The starting design was a 112-residue nanobody (VHH) directed at a dinitrogenase iron-molybdenum cofactor biosynthesis domain-containing protein from a Chloroflexota bacterium. All structures and binding effects described here were computed, and none was measured.

Target sequence: MNSRLRKMRIVFGSNDGENIVPDHMGTAEHFYIFDLFEDGSSLLVEKRGNTSPEEEEGVHGDVKKLAVAINIFEDCDVVLGRRGSPNFVRMRDNTGFQPVVTRVASFDGAMSGLARSFDEIFALVERRKRGERPSDIPIVGRGG

Starting nanobody, numbered sequentially along the chain: EVQLVESGGGLVQAGGSLRLSCVASGIDIDGEFMAWYRQPPGNERDWVATIGKHLARYADSVKGRFTVSRDNAKNTLYLQMNSLEPEDTATYYCWDFLHDIWGQGTLVTVSS

Backbone model:
Amino acid sequence: MNSRLRKMRIVFGSNDGENIVPDHMGTAEHFYIFDLFEDGSSLLVEKRGNTSPEEEEGVHGDVKKLAVAINIFEDCDVVLGRRGSPNFVRMRDNTGFQPVVTRVASFDGAMSGLARSFDEIFALVERRKRGERPSDIPIVGRGG
Amino acid sequence: EVQLVESGGGLVQAGGSLRLSCVASGIDIDGEFMAWYRQPPGNERDWVATIGKHLARYADSVKGRFTVSRDNAKNTLYLQMNSLEPEDTATYYCWDFLHDIWGQGTLVTVSS
């Protein structure tokens, strides 16, 4: 792999490794971590188990699940999910993670969408690394 | 009740150092996802550093000069700022992800 090739580290939550969970990612059994390169190639980095706390009701329980999840994927650039949520907004506003929404359930379709939008999403990730917090949440996966 | 209180700001000459403190109460900060932000005069708030359970990450403009750490016994988050430049002049804020709370900030002024 060319170390000068631009890349983004992507996380998604899944129960089967093929489809992104339909709800917020804190409900996933596992987190799958991929490196997506600007030429469209990808590499599985790791499958990590979700070590969620005991189930709690309401908004506090959802935030606690995400707080655990953030430490599981703290090395990632992009968080890929099926729909927006208050937790995606918190991540957008106050963390270095770039949320991205996919309209397709399959990881392969979503990754293809990310690859087609690589330059736009990579620019958002680079802005976050410089300390900005852009309000964009890109939507991908139209073709998939 | 969760509170964050920053301190350690002040006036410093370019090239100097400061250590900021963020004392937490009502929360145990061990392993918490927390961050430092800063707001330069007349500008939007910028992210400076994040510390999670295993990793610390830094904005490009401060890498190699700033270090985030915590002292769990004192329930305190630190930002060690070295080789300060006038562009580092800002009000610095501590933030906690779990409770989505901020401190009131501490002003750092770097003069040339």

The binder's CDR3 lay against a helical surface, with F97 contacting target L66, A67, I70, R90 and T95, and L98 resting on target V63 and K64. CDR1 reached target I70 and N71, while CDR2 hydrogen-bonded along the target's acidic loop from E74 to D77. Framework residues W47 and D60 met a further target patch spanning K129 to R133. Each variant was made from, and compared with, the best design up to that point, called the parent sequence.

## Variant 1: M34L+D100E

With M34L+D100E, predicted affinity was lowered relative to the parent sequence. Binder M34 in CDR1 had made no lasting contact, whereas D100 in CDR3 had rested against target R90. The variant could not be placed reliably, so the cause remained unclear, and neither mutation was kept.

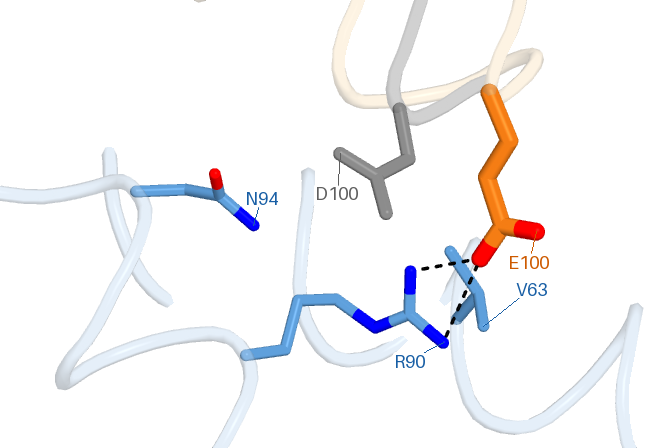
D100E is shown with target V63, R90 and N94, with the old side chain in gray, the new one in orange and target residues in blue. Only one of the repeated predictions is pictured each time, with dashes for its possible hydrogen bonds; some don't hold up in repeat predictions, and the text doesn't count them.

## Variant 2: L98F

Within the binder, L98F decreased the computed affinity. The CDR3 leucine had fitted against target V63 and K64, its backbone hydrogen-bonded to target R90. An aromatic ring may have been too bulky for this helical surface, although there was no dependable model to confirm it. Leucine was retained.

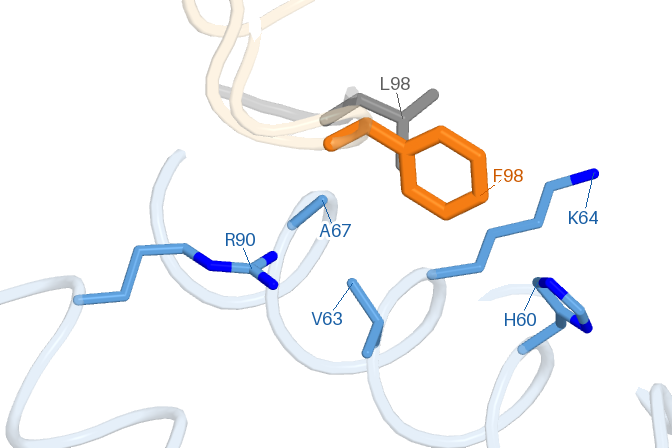
L98F is shown with target H60, V63, K64, A67 and R90.

## Variant 3: G31E

Owing to G31E, the modelled complex strengthened. This CDR1 position kept its backbone hydrogen bond to target N71, and the glutamate side chain added no contact. The gains appeared in CDR3, where W95 met target R90, F97 reached target M91, and D100 formed a salt bridge with R90. Replacing a flexible glycine may have steadied the loops and helped indirectly. G31E entered the parent sequence.

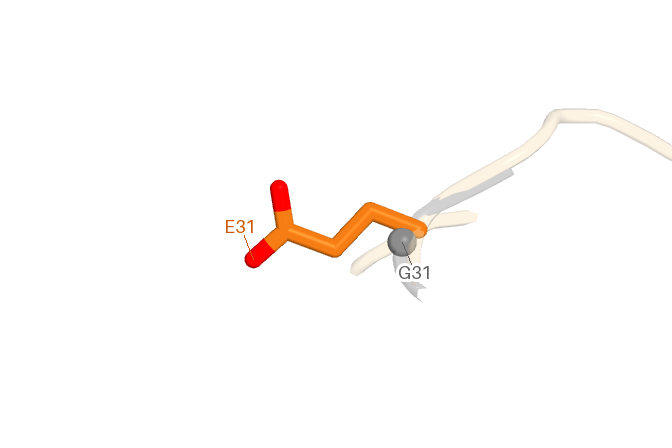
G31E is shown with no target residue near enough to be drawn.

## Variant 4: W95H

With W95H, predicted affinity was raised relative to the parent sequence. The CDR3 tryptophan had touched target R90, N94 and T95, whereas histidine touched only N94. Binder F97 gained packing against target N94, and binder D100 a hydrogen bond to it. Meanwhile, binder Y37 lost its hold on N94, and binder F33 parted from the target's own F97. The smaller ring perhaps let CDR3 settle more closely around N94. W95H was carried forward.

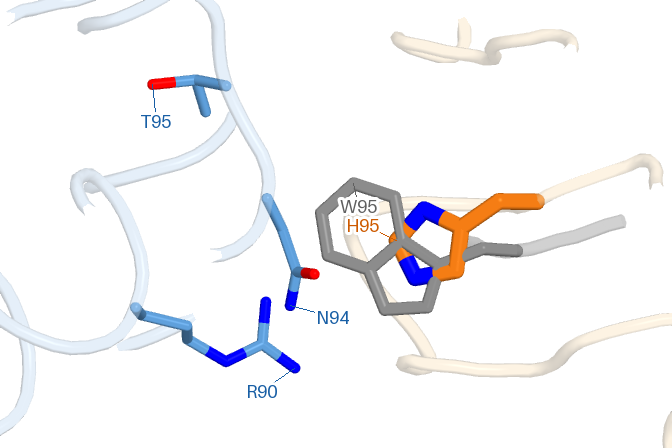
W95H is shown with target R90, N94 and T95.

## Variant 5: F97E+H99Y

The F97E+H99Y change in CDR3 greatly decreased the expected affinity. Binder F97 had lain among target L66, A67, I70, R90, N94 and T95, while binder H99 had only grazed R90. No reliable binding arrangement emerged. Burying a carboxylate in a partly nonpolar site was a plausible penalty, but the tyrosine's share could not be separated. Both mutations were dropped.

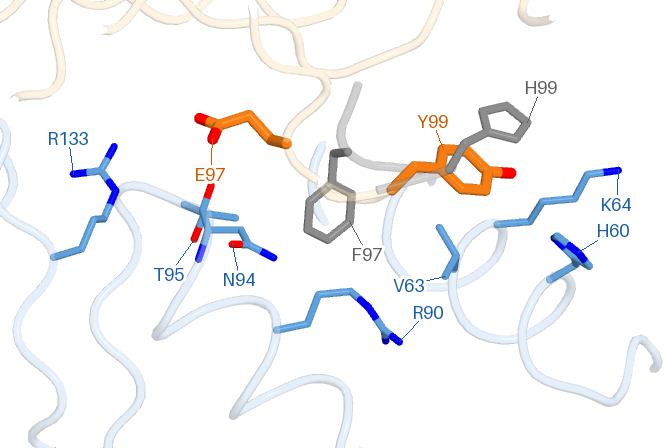
F97E+H99Y is shown with target H60, V63, K64, R90, N94, T95 and R133.

## Variant 6: F33K+G52N

Owing to F33K+G52N, the predicted complex weakened sharply. F33 in CDR1 had covered target I70 and T95, and G52 in CDR2 had lain at the fringe of target N71 and E74. The variant's placement was uncertain. A charge beside I70 or crowding at the former glycine could each have contributed, and the parent sequence was unchanged.

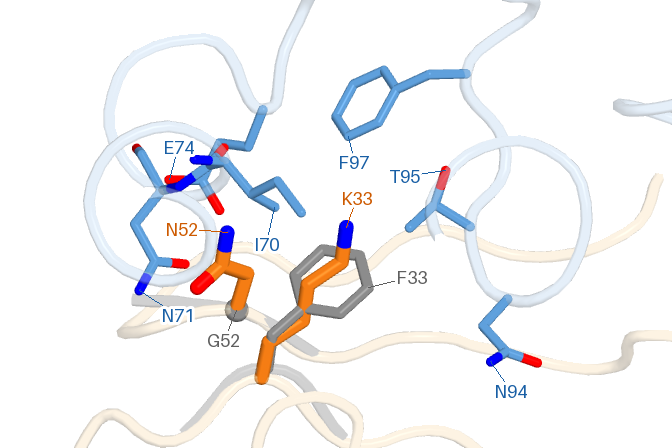
F33K+G52N is laid onto the earlier design's pose, with target I70, N71, E74, N94, T95 and F97.

## Variant 7: D30S+H54T

With D30S+H54T, computed affinity fell below that of the parent sequence. Position 30 in CDR1 had no persistent contact before or after. In CDR2, threonine preserved the backbone and side-chain hydrogen bonding of H54 to target E74 but lost the ring's packing against it. That packing may have mattered, although an indirect effect of D30S was also possible. The pair was discarded.

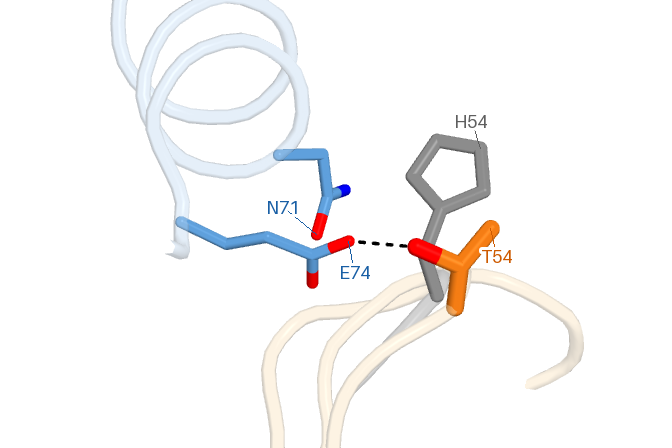
H54T is shown with target N71 and E74.

## Variant 8: F97L

Within the binder, F97L greatly decreased predicted affinity. Phenylalanine had spanned the target surface from L66, A67 and I70 across to R90, N94 and T95, and the leucine variant found no convincing position. Because leucine is also nonpolar, this single mutation suggested that the ring's size and flat shape mattered beyond hydrophobicity alone. Phenylalanine stayed.

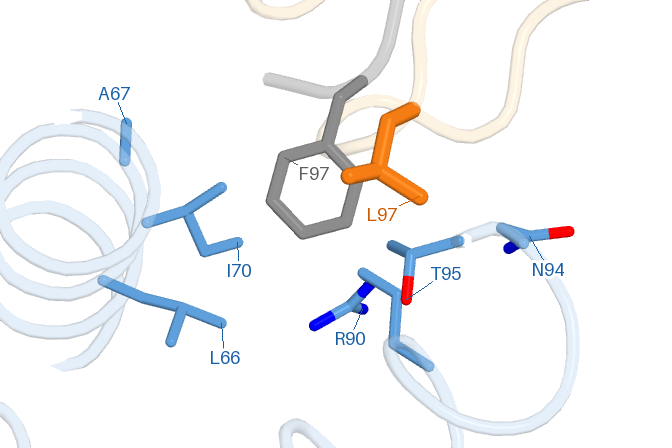
F97L is shown with target L66, A67, I70, R90, N94 and T95.

## Variant 9: H99S

As a result of H99S, the modelled complex strengthened. Like histidine, serine at this CDR3 position only brushed target R90. However, the adjacent binder D100 now packed against R90 and formed a salt bridge with it, and binder K53 gained a backbone hydrogen bond to target E74. The smaller side chain may have given its neighbour room to pair with the arginine. H99S joined the parent sequence.

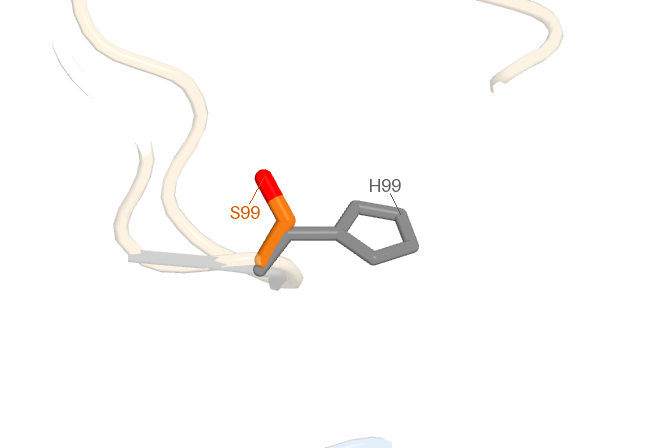
H99S is shown with no target residue close enough to appear.

## Variant 10: L55T

With L55T, predicted affinity dropped far below that of the parent sequence. The CDR2 leucine had lain against target E74 and D75 and made a backbone hydrogen bond to E74. Threonine offered only a side-chain hydrogen bond to E74. The backbone bonds from binder E31 to target N71 and from binder K53 to target E74 also vanished, as did binder D100's salt bridge. A short, beta-branched residue may have shifted the binder's whole seating. L55T was not kept.

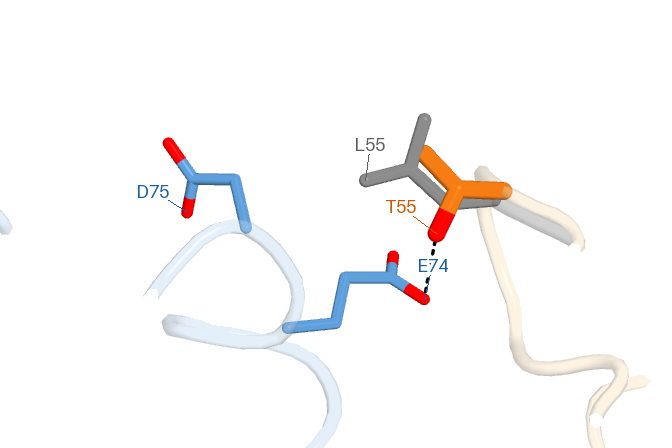
L55T is shown with target E74 and D75.

## Variant 11: R57K

The R57K change in CDR2 did not appreciably alter computed affinity. In the parent's model, arginine hydrogen-bonded to the backbone of target E74 and D75 and leaned on D75. Lysine kept only the bond to E74, which suggested that another long, positive side chain could serve beside this acidic loop. Arginine remained in the parent sequence.

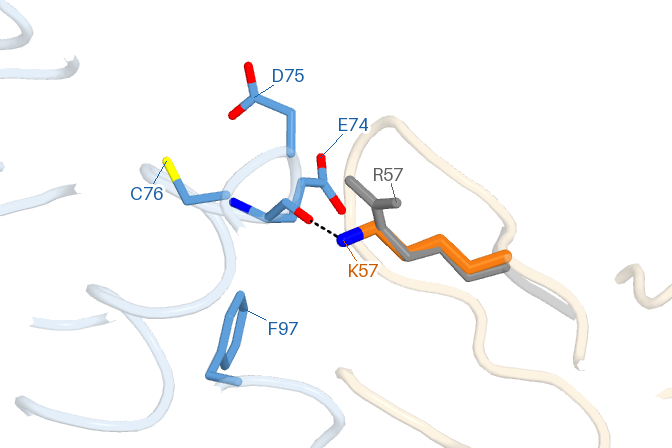
R57K is shown with target E74, D75, C76 and F97.

## Variant 12: E32Q+F33H

Owing to E32Q+F33H, the predicted complex strengthened. In CDR1, neither residue at position 32 engaged the target consistently, and H33 kept the contact with target I70 while giving up that with target T95. These contacts did not explain the gain. Either the removal of a negative charge or the more polar ring might have helped, and both mutations were carried forward.

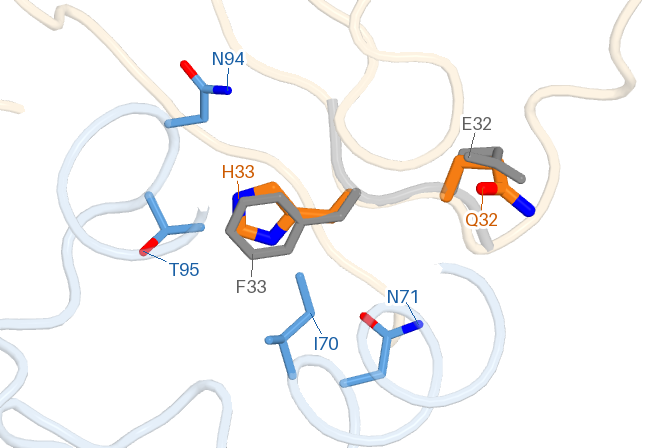
E32Q+F33H is shown with target I70, N71, N94 and T95.

## Variant 13: L98I+D100P

With L98I+D100P in CDR3, expected affinity was lowered relative to the parent sequence. Isoleucine kept leucine's contacts except that with target K64. Proline lost aspartate's salt bridge to target R90 and hydrogen bond to target N94, scarcely reaching either. Binder H95 gained a hydrogen bond to N94, while binder D60 lost both its packing on target K129 and its proximity to the like-charged target E126. The missing polar contacts were a plausible cause, but neither mutation was tested alone. Both were dropped.

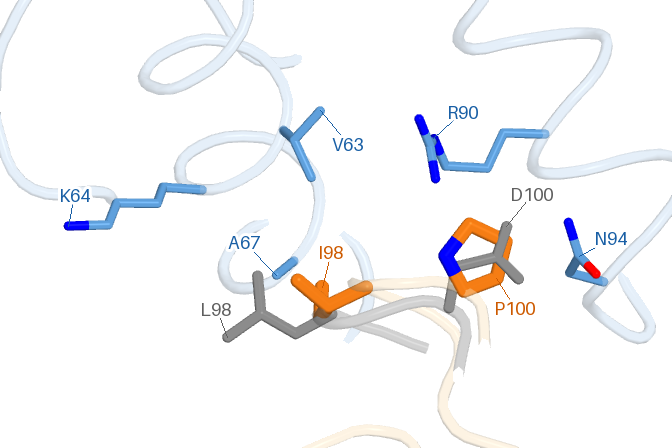
L98I+D100P is shown with target V63, K64, A67, R90 and N94.

## Variant 14: F97R

Within the binder, F97R severely decreased predicted affinity. No trustworthy complex was obtained. Arginine would have brought a flexible, positive side chain to the site the ring had filled, beside target L66, A67 and I70 and near the like charge of target R90, which probably suited it poorly. The mutation was discarded.

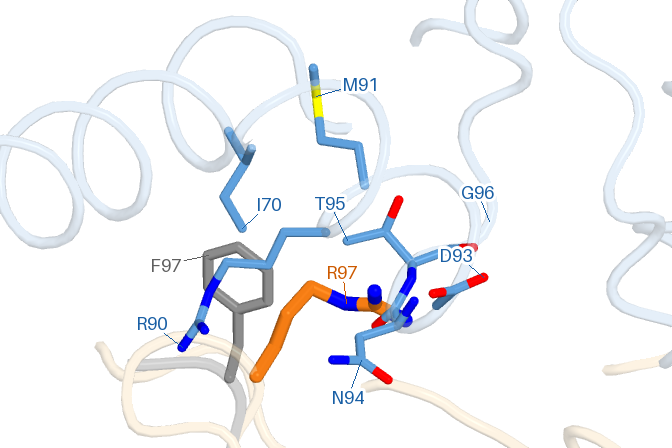
F97R is laid onto the earlier design's pose, with target I70, R90, M91, D93, N94, T95 and G96.

## Variant 15: E31R+F97M

Owing to E31R+F97M, the modelled complex weakened greatly. Binder R31 preserved the backbone bond to target N71, but of the ring's former partners, M97 reached only target T95. Binder L98 spread onto target L66 and I70, and binder H33 bonded to N71, while framework W47 and D60 lost their backbone bonds to target G131 and K129. This suggested that the binder had shifted around an underfilled site, although E31R could also have contributed. Neither mutation was kept.

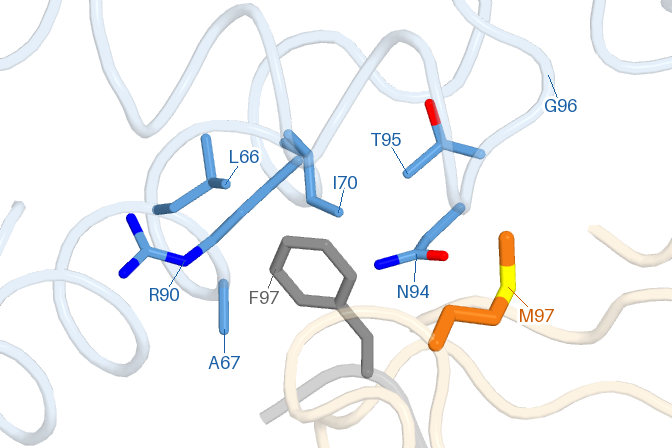
F97M is shown with target L66, A67, I70, R90, N94, T95 and G96.

## Variant 16: H54E+D100I

With H54E+D100I, computed affinity was lower than for the parent sequence. Binder E54 retained only the backbone bond to target E74 and brought a negative charge to an acidic loop. Binder I100 still touched target R90 but could form neither the salt bridge nor the hydrogen bond to target N94. Binder H95 gained a bond to N94, and binder L98 left target A67. Either mutation could have accounted for the decline, and both were set aside.

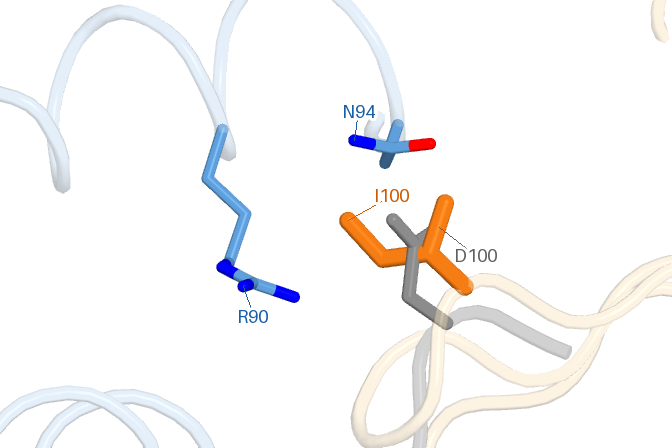
D100I is shown with target R90 and N94.

## Variant 17: F97L

The F97L change, repeated in a parent sequence that now carried H99S and E32Q+F33H, again greatly decreased predicted affinity. The ring had held the same target contacts as in variant 8, and its replacement again left the binder without a reliable placement. The intervening mutations had evidently not relaxed the preference for phenylalanine, which was retained.

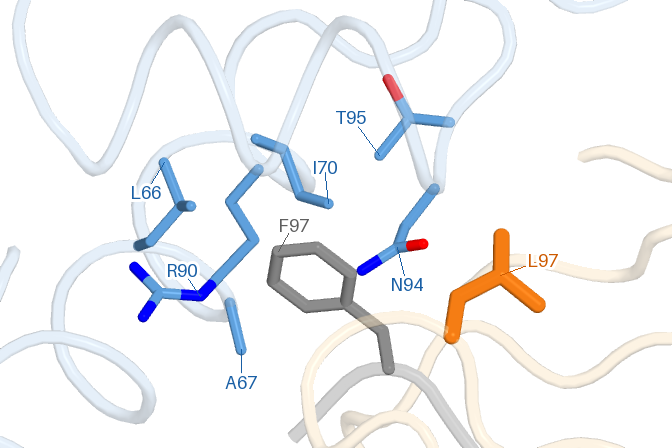
F97L is shown among target L66, A67, I70, R90, N94 and T95.

## The resulting design

The best design overall was variant 12, which carried G31E+E32Q+F33H+W95H+H99S. Its predicted binding was far better than that of the starting design, and its interface was modelled with confidence.

Final sequence: EVQLVESGGGLVQAGGSLRLSCVASGIDIDEQHMAWYRQPPGNERDWVATIGKHLARYADSVKGRFTVSRDNAKNTLYLQMNSLEPEDTATYYCHDFLSDIWGQGTLVTVSS

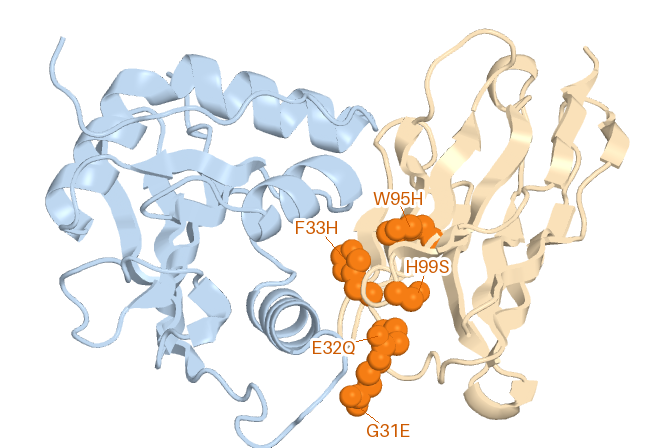
The whole final complex is shown with the target in pale blue, the binder in pale orange and the side chains that differ from the start as orange spheres.

Above all, the predictions favored phenylalanine at binder position 97, bridging target L66, A67 and I70 and the helix bearing R90, N94 and T95. Beside it, they favored leucine at 98 against target V63, K64 and A67. Aspartate at 100 suited target R90 and N94, although it was only ever replaced alongside another mutation. Along the target's acidic loop, the preferred CDR2 had leucine at 55, arginine or lysine at 57 and, less certainly, histidine at 54. Framework W47 and D60 bonded to the backbone of target G131 and K129 but were never varied.

The predicted gains came from around these anchors, with no new direct contacts at the mutated positions: glutamate in place of glycine at binder position 31, glutamine and histidine together at 32 and 33, and the smaller histidine and serine at 95 and 99. The predictions argued against charged or aliphatic replacements at 97, phenylalanine at 98 and threonine at 55, and more tentatively against giving up the aspartate at 100.